# Designing a minibinder for an HK97 gp10 family phage protein

The target was an HK97 gp10 family phage protein from Magnetovibrio blakemorei.

Target sequence: MTMHLQEIKMPFLKNLNIAAEEAPNQQSPFDKAKSSLLSNLTHQLASAKAMVAGEAYFVTKMQTVEENGVNVRKPVKRPIRHWYWRDSTGAVRIAVRVSNKRIELAKGMTDIVVGNDKELPAVIKQVIDAVNAGELDKVIEDAVKARKTLKKAS

Starting binder: SDEEEDEDEEDEIFDEIYSRLMESYMKIVEKLAKNMSKAERFELEQAAYQIATRELDEIIEEFEELAESQ

The predicted pose of the binder on its target:
């Protein structure tokens, strides 16, 4: 009955395969956070290598500046936040960040103690391997869920 | 989702703040390091990175706490 009424109303379209607009390609919050983490770790690795070589590391970012009353996008070089530092004993530490927050790699523990700064690049490579192997998936998921807290505080 | 894109924009704002902090701290490093060895200057630069990162972390935490208290 319903199909018969549709055939009467739409004689030219009834035999066509009609579908909703194709959904845009959408990355899950987890997939986006994991991809961003890997990208940030790549920058931390390059920064650590530069540090060991006694050099500064910068990334190129597009910045909007006003010239003659018009907004123009220009590339500028910016430092990155170091996820690593020298602790009070002189040893290098690194903390992995998701959404600008240090994450717990173990219960109540955020830091990896690297020791000598020359070891830092190898440690970051191990973290990258761990992320790619899925070893941080639960921690990443928990961090994604936690960032909703600010929204609910209002 | 729109909330995910807003967080990317917040990251860019925080990166901008970090860059401005580092610009200011490197001016201090330049003045203090005029008669330092390369190694001493490098350590002072590393300290500047640490200070700027710590200050940005504190800024983010304070604004998050203010937002939660509302």
């Amino acid at each position: 009955m319903t199909m018969h009424l549709q055939e009467i109303k739409m004689p030219f379209l009834k035999n066509l395969n009609i579908a909703a607009e194709e959904a845009p390609n959408q990355q899950s919050p987890f997939d986006k956070a994991k991809s961003s983490l890997l990208s940030n770790l790549t920058h931390q690795l390059a920064s650590a290598k530069a540090m060991v070589a006694g050099e500064a590391y910068f990334v190129t970012k597009m910045q909007t500046v006003e010239e003659n009353g018009v907004n123009v996008r220009k590339p500028v070089k910016r430092p990155i936040r170091h996820w690593y530092w020298r602790d009070s004993t002189g040893a290098v530490r690194i903390a992995v960040r998701v959404s600008n927050k240090r994450i717990e790699l173990a219960k109540g523990m955020t830091d990896i103690v690297v020791g000598n700064d020359k070891e830092l690049p190898a440690v970051i490579k191990q973290v990258i391997d761990a992320v790619n192997a899925g070893e941080l998936d639960k921690v990443i998921e928990d961090a994604v869920k936690a960032r909703k807290t600010l929204k609910k505080a209002s | 989702s729109d909330e995910e894109e807003d967080e990317d924009e917040e990251d860019e704002i925080f990166d901008e703040i970090y860059s401005r902090l580092m610009e200011s701290y490197m001016k201090i490093v330049e003045k203090l390091a005029k008669n330092m060895s390369k190694a001493e200057r490098f350590e002072l630069e590393q300290a500047a990175y640490q200070i700027a990162t710590r200050e940005l972390d504190e800024i983010i935490e304070e604004f998050e706490e203010l937002a939660e208290s509302q």

Every structure and binding effect described here came from computation, not from measurement.

## The two ends of the binder

The first mutant changed Glu4 to Asp and Glu64 to Asp. Glu4, in the binder's opening loop, had rested on target Pro29, while Glu64, in helix 2, met target Lys101 and Leu150. Modeling suggested that the binder retained its affinity, so the starting sequence remained the working design. Asp4 shifted to target Lys32, and Asp64 left Leu150 but kept the Lys101 salt bridge, probably because it preserved the charge.

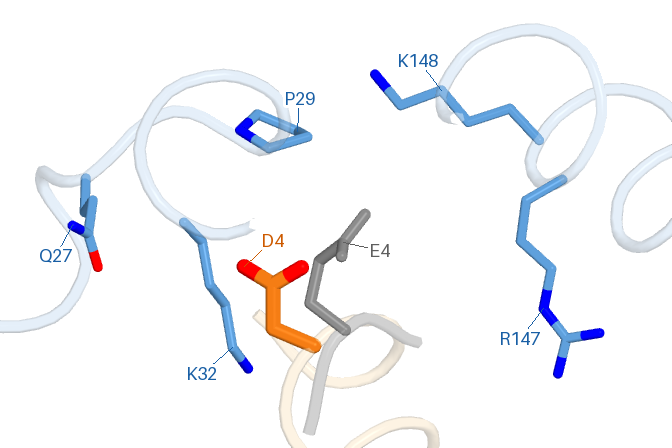
Glu4 to Asp near target Pro29 and Lys32, with the old side chain gray, the new one orange and target residues blue. Here and below, any dashes link polar atoms that lie close in one sampled model; only those that persist from model to model count as bonds in the text.

Next came Glu3 to Asp, Glu7 to Ile, Glu43 to Ile and Glu68 to Lys. Binder Glu7 and Glu43 had formed salt bridges with target Arg147 and Arg86, respectively; the other two only grazed the target. The mutant was predicted to bind as before and was not kept. Both bridges vanished, but Ile7 still lay against Arg147, and binder Asp6 paired with target Lys151, perhaps compensating.

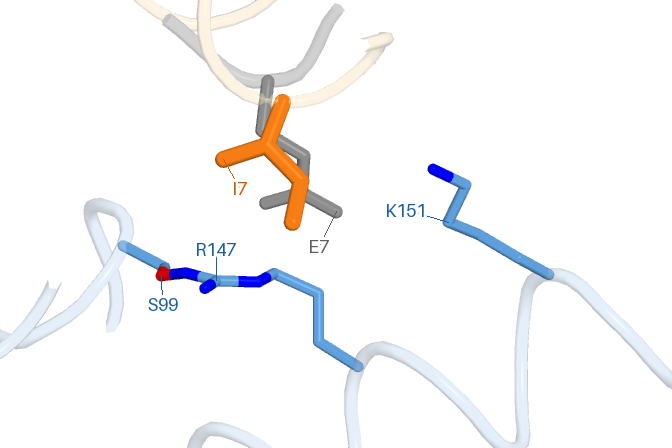
Glu7 to Ile beside target Ser99, Arg147 and Lys151.

## Around the target's Pro79 loop

Tyr18 to Phe was paired with Leu56 to Asp. Tyr18, in the binder's helix 1, had covered target Pro79, Ile80 and Arg81 and hydrogen bonded to the Ile80 backbone; Leu56, in helix 2, leaned on Arg81. The pair yielded a looser predicted binder and was dropped. Phe18 kept the packing without the hydrogen bond, and Asp56 formed a salt bridge with Arg81, while binder Glu43 lost its own. Charge may have been a poor substitute for nonpolar contact along the arginine.

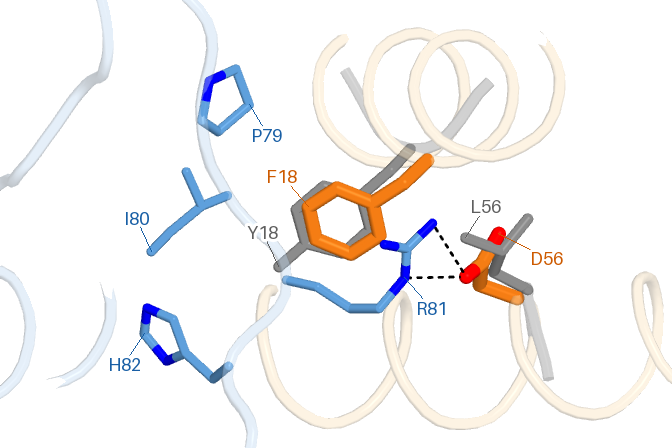
Tyr18 to Phe and Leu56 to Asp against target Pro79 through His82.

Another mutant combined Ser19 to Gln with Tyr49 to Leu, at binder positions that had touched target Arg78 and His82, respectively. Our calculations indicated that this disfavored complex formation, and it was set aside. The binder could not be placed reliably, so any explanation is tentative: Gln may have been too long, or Leu a poor stand-in for a flat ring.

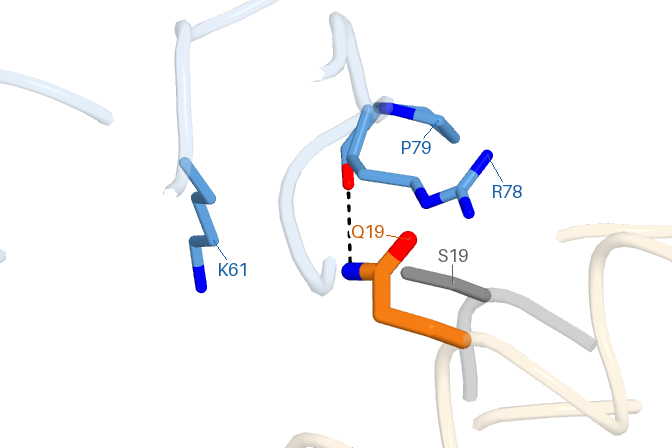
Ser19 to Gln near target Lys61, Arg78 and Pro79.

Glu7 to Tyr, Tyr18 to Trp, Gln50 to Ile and Gln70 to Met arrived together. Glu7 had engaged target Arg147, Tyr18 the Pro79 loop, and Gln50 target Trp85 and the Arg86 backbone; Gln70 had no lasting partner. In this model, the binder appeared far worse at binding, and the working design stood. No dependable arrangement emerged. Trp may have crowded the loop, though Ile50 also lacked a side chain able to hydrogen bond.

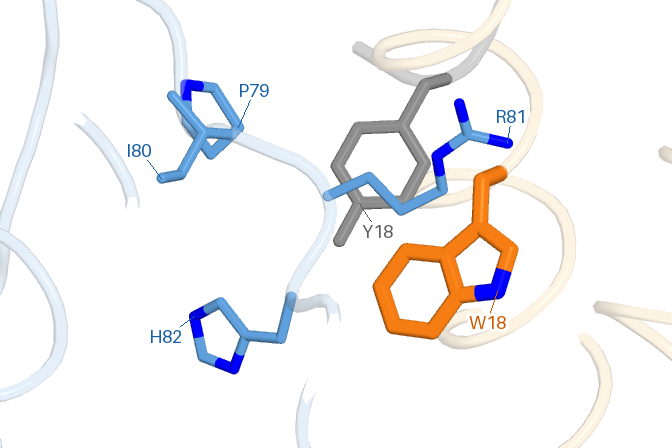
Tyr18 to Trp beside target Pro79, Ile80, Arg81 and His82.

## Acidic side chains and aromatic rings

Glu4 to Ile and Glu64 to Val replaced the binder's acids facing target Pro29 and target Lys101 and Leu150, respectively. The modeled complex seemed more loosely bound, and the pair was discarded. Ile4 found no stable partner, and Val64 kept Leu150 but could not pair with Lys101. Since Asp had been tolerated at both positions, the lost charge was a plausible cause.

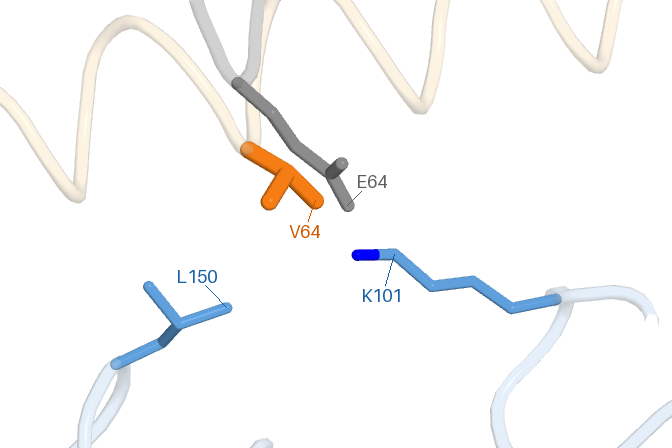
Glu64 to Val between target Lys101 and Leu150.

Asp8 to Glu lengthened the binder's partner for target Lys32, while Tyr18 to Gln removed the ring lying on the Pro79 loop. Modeling suggested a large loss of affinity, so neither was kept. The binder's position became uncertain. Losing the broad aromatic surface seemed the likelier culprit, although Glu8 was never tested alone.

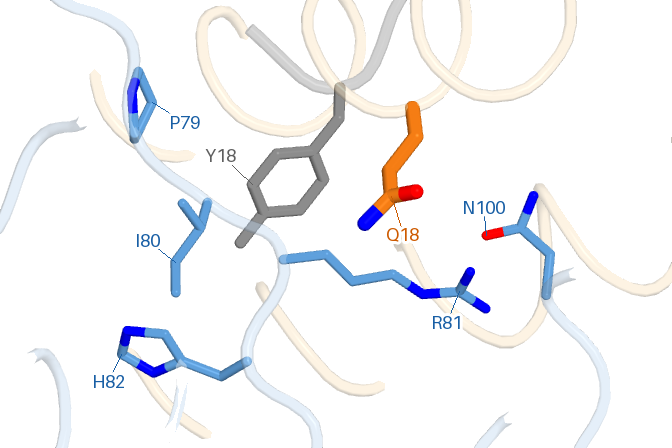
Tyr18 to Gln with target Pro79 through His82 and Asn100.

In helix 2, Phe42 to Tyr accompanied Glu43 to Gln. Phe42 had sat on target Met51 and Gly54, and Glu43 had paired with target Arg86. This mutant was predicted to bind less readily and went no further. Tyr42 only brushed target Met51 and Asp117, Gln43 disengaged, and binder Tyr18 slipped off Pro79. The Arg86 bridge had been lost harmlessly before, so the added hydroxyl probably suited this largely nonpolar patch poorly.

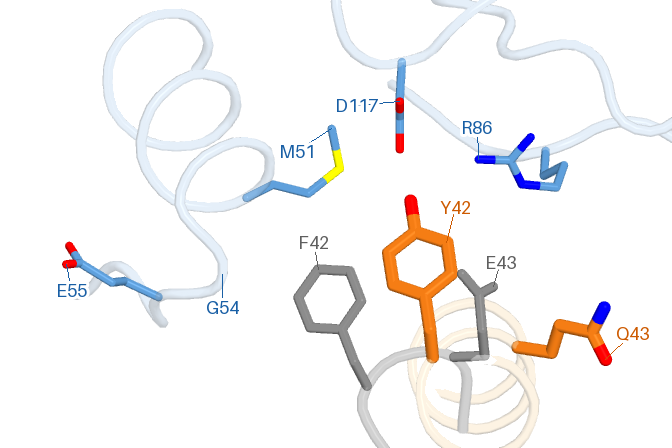
Phe42 to Tyr and Glu43 to Gln near target Met51, Gly54 and Arg86.

Tyr18 to Trp returned alongside Tyr49 to Phe, altering the binder's rings on target Pro79 through Arg81 and on His82. The pair yielded a much looser predicted binder and was rejected. No trustworthy placement was found. Both Trp18 mutants had now fared this way, suggesting that the larger ring did not fit, though Tyr49's hydroxyl might also have mattered.

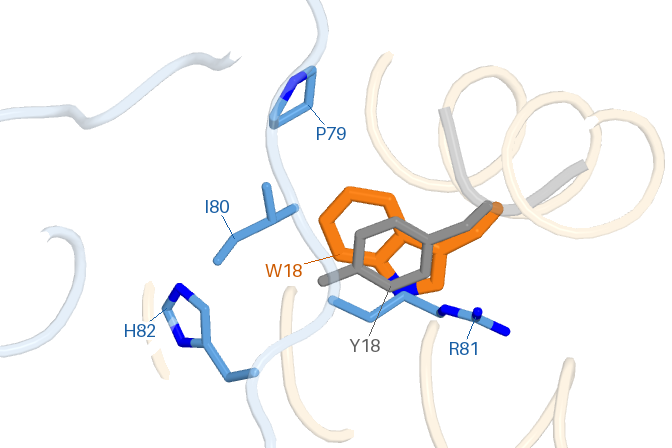
Tyr18 to Trp facing the target loop from Pro79 to His82.

## Facing Arg78, Arg81 and Arg97

Thr53 to Ser and Ala67 to Val both fell in helix 2. Thr53 had only skimmed target Arg81, His82 and Arg97, and Ala67 had no regular contact. Our calculations indicated that the pair favored complex formation, and it became the working design. Ser53 hydrogen bonded to Arg81 through both side chain and backbone, and Val67 reached target Ala153, although binder Glu43 released Arg86. Shedding a methyl group may have let position 53 settle closer to the loop.

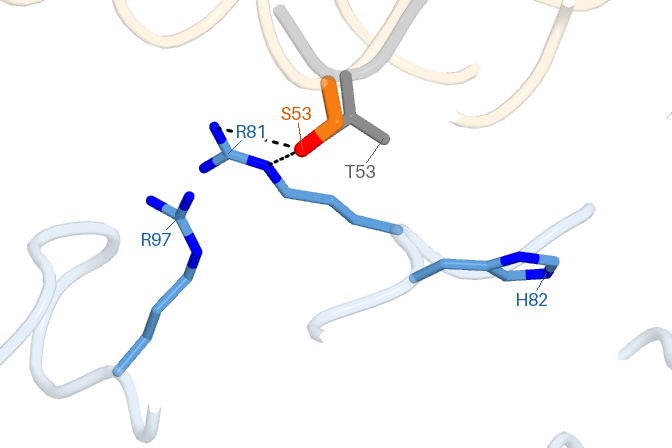
Thr53 to Ser among target Arg81, His82 and Arg97.

Asp6 to Thr came with Ser19 to Val. Binder Asp6 had been at the fringe of target Lys151, and Ser19 against target Arg78. In this model, the binder appeared better at binding, and both replacements joined the working design. Thr6 stayed peripheral, whereas Val19 touched Pro79 as well as Arg78. That compact nonpolar contact may have outweighed the loss of binder Asp15's bridge to target Lys61 and Ile60's contact with target Asn100.

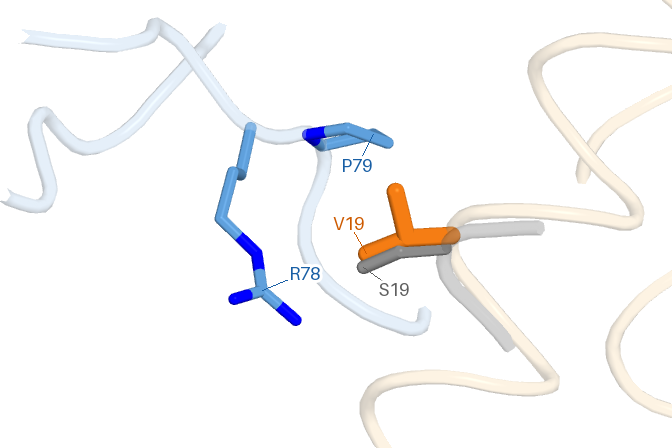
Ser19 to Val against target Arg78 and Pro79.

Glu16 to Asp and Asp57 to Glu changed reach without changing charge. In the working design, Glu16 had paired with target Arg78, and Asp57 with target Arg81 and Arg97. The modeled complex seemed far more loosely bound, and the mutant was abandoned. Asp16 lost its partner, while Glu57 kept Arg97 but traded Arg81 for Arg102. These salt bridges apparently depended on side-chain length, though the two effects could not be separated.

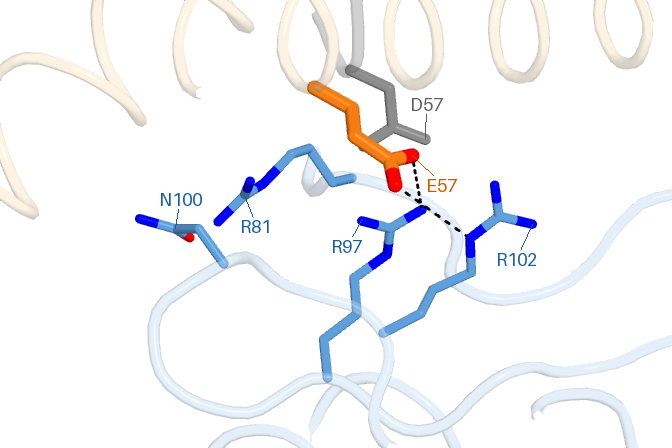
Asp57 to Glu amid target Arg81, Arg97, Asn100 and Arg102.

## Along helix 1

Glu4 to Asp reappeared with Asp11 to Leu. Binder Glu4 had been glancing off target Gln27, Pro29 and Lys32, while Asp11 touched target Ser99 and paired with Arg147. Modeling suggested that affinity was retained, and the working design stayed unchanged. Leu11 still met Ser99, and Asp4 took over the Arg147 salt bridge, which may explain the even result.

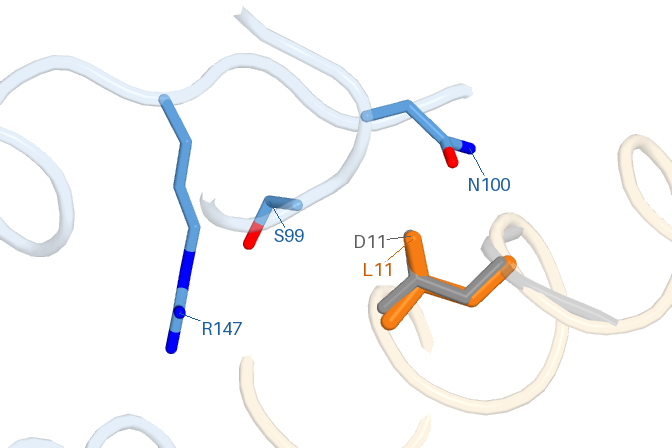
Asp11 to Leu near target Ser99, Asn100 and Arg147.

The next mutant carried Tyr18 to Phe, Glu30 to Asp, Leu56 to Met and Glu68 to Ala. Tyr18 and Leu56 had flanked the target's Pro79 loop, both touching Arg81; the other two were unengaged. It was predicted to bind more readily and became the working design. Phe18 and Met56 preserved the packing, while binder Ser53 gained a hydrogen bond to the target's His82 backbone, Ile60 regained Asn100 and Glu64 settled against Lys101. No single replacement could be credited, but Tyr18's hydroxyl looked dispensable, pointing to Asp56 as the earlier Phe18 mutant's problem.

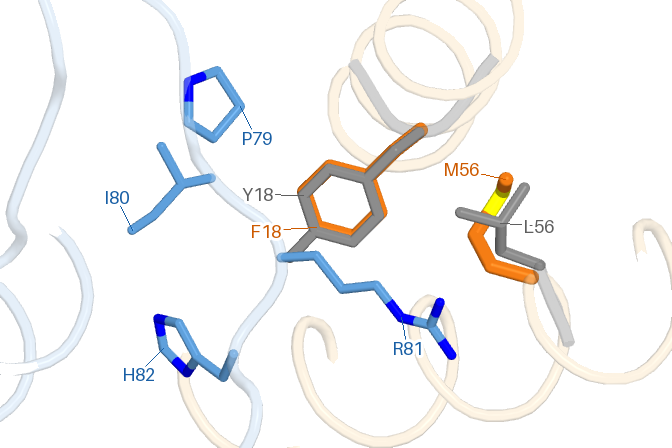
Tyr18 to Phe and Leu56 to Met around target Pro79 through His82.

Thr6 to Trp and Asp15 to Trp put large rings where the binder had made only faint contact with target Lys151 and Arg78, respectively. The pair yielded a binder predicted to match the working design and was not adopted. Trp6 remained marginal, but Trp15 lay on target Val59 and Arg78 and hydrogen bonded to the Pro79 backbone. The contacts did not explain why this brought no gain.

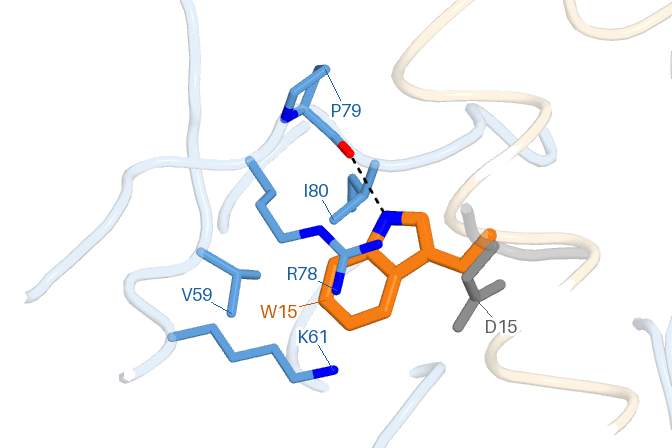
Asp15 to Trp beside target Val59, Arg78 and Pro79.

## Along helix 2

Phe42 to Tyr was combined with Tyr49 to Arg. Phe42 had covered target Met51, Gly54 and Glu55, and Tyr49 target Pro79 and His82. Our calculations indicated that this strongly disfavored complex formation, so it was discarded. Arg49 hydrogen bonded to target His82 and the Ile80 backbone, but Tyr42 came away from the target. Binder Phe18 also lost Pro79, and Gln50 and Ser53 lost hydrogen bonds to the target backbone, suggesting that the original rings helped seat the whole interface.

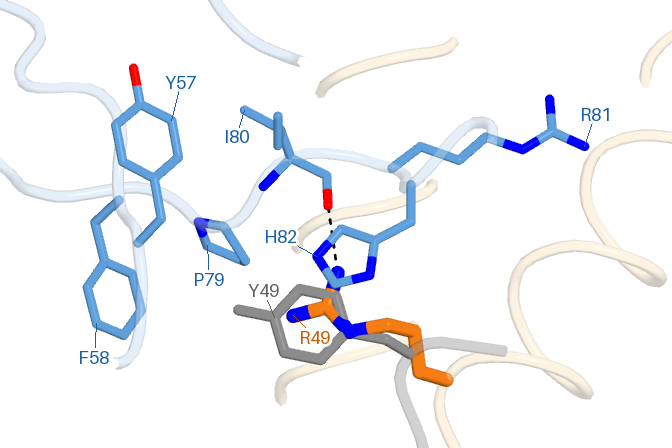
Tyr49 to Arg near target Tyr57, Phe58 and Pro79 through His82.

Glu10 to Met and Val67 to Leu altered one binder residue with no consistent partner and another that just reached target Ser154. In this model, the binder appeared no better or worse at binding, and neither was retained. The contacts were unchanged, so both positions probably lay too far out for these side chains to matter.

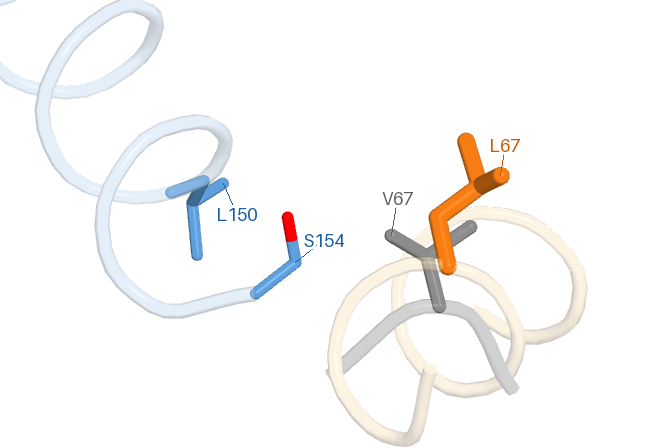
Val67 to Leu near target Leu150 and Ser154.

Asp11 to Phe, Glu16 to Gln, Met56 to Lys and Asp57 to Thr came as a set. Asp11 had hydrogen bonded to target Asn100, Glu16 had paired with Arg78, Met56 had leaned on Arg81, and Asp57 had bridged Arg81, Arg97 and Arg102. The modeled complex seemed far more loosely bound, and the working design stood. No credible binding arrangement was found. Removing acids and adding a lysine probably clashed with this arginine-rich surface.

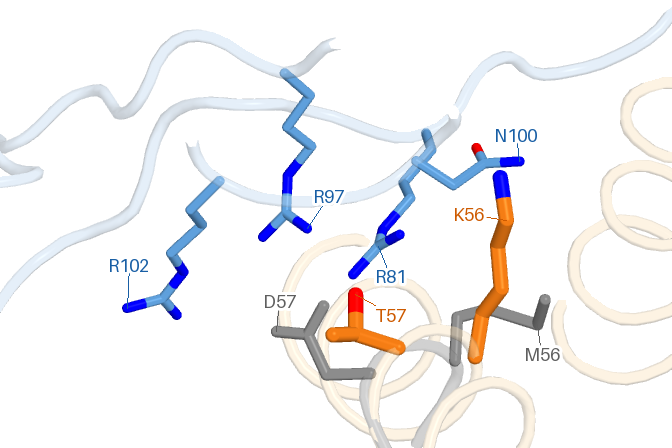
Asp57 to Thr and Met56 to Lys, overlaid on the working design's pose, with target Arg81, Arg97, Asn100 and Arg102.

## What this target wants

The best design carried Asp6 to Thr, Tyr18 to Phe, Ser19 to Val, Glu30 to Asp, Thr53 to Ser, Leu56 to Met, Ala67 to Val and Glu68 to Ala. It was predicted to bind far better than the start, with a confidently modeled interface.

Final binder: SDEEETEDEEDEIFDEIFVRLMESYMKIVDKLAKNMSKAERFELEQAAYQIASREMDEIIEEFEELVASQ

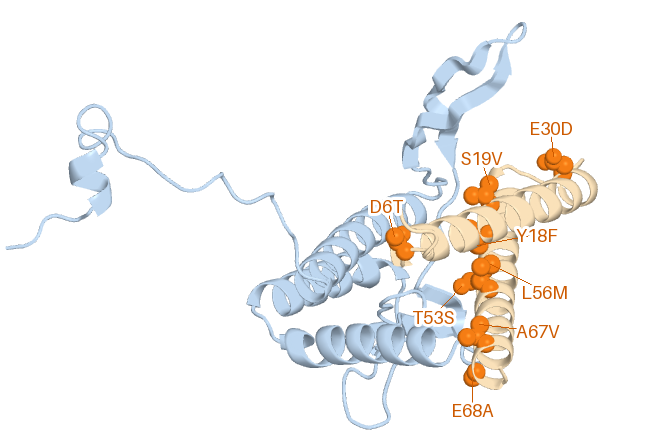
The final complex, with the target pale blue, the binder pale orange and side chains that differ from the start as orange spheres.

The predictions favored a close, mostly nonpolar fit around the target's Pro79 to His82 loop: binder Phe18, a compact Val19, Met22, Tyr49 and an uncharged Met56, with a small Ser53 supplying hydrogen bonds. Farther along, they favored keeping binder Phe42 on target Met51 and Gly54, and Gln50 on Trp85 and the Arg86 backbone.

Around that core, they favored acids of the right length: binder Glu16 for target Arg78, Asp57 for Arg81, Arg97 and Arg102, and Glu64 or Asp64 for Lys101. Binder Glu7, Asp8 and Glu12 added salt bridges to target lysines, while positions 6, 10 and 67 tolerated variety.

Because replacements always came in groups, the warnings are inferences. The predictions argued against Trp or Gln at binder position 18, Tyr at 42, replacing Tyr49, either charge at 56, and resizing or neutralizing the acids at 16 and 57.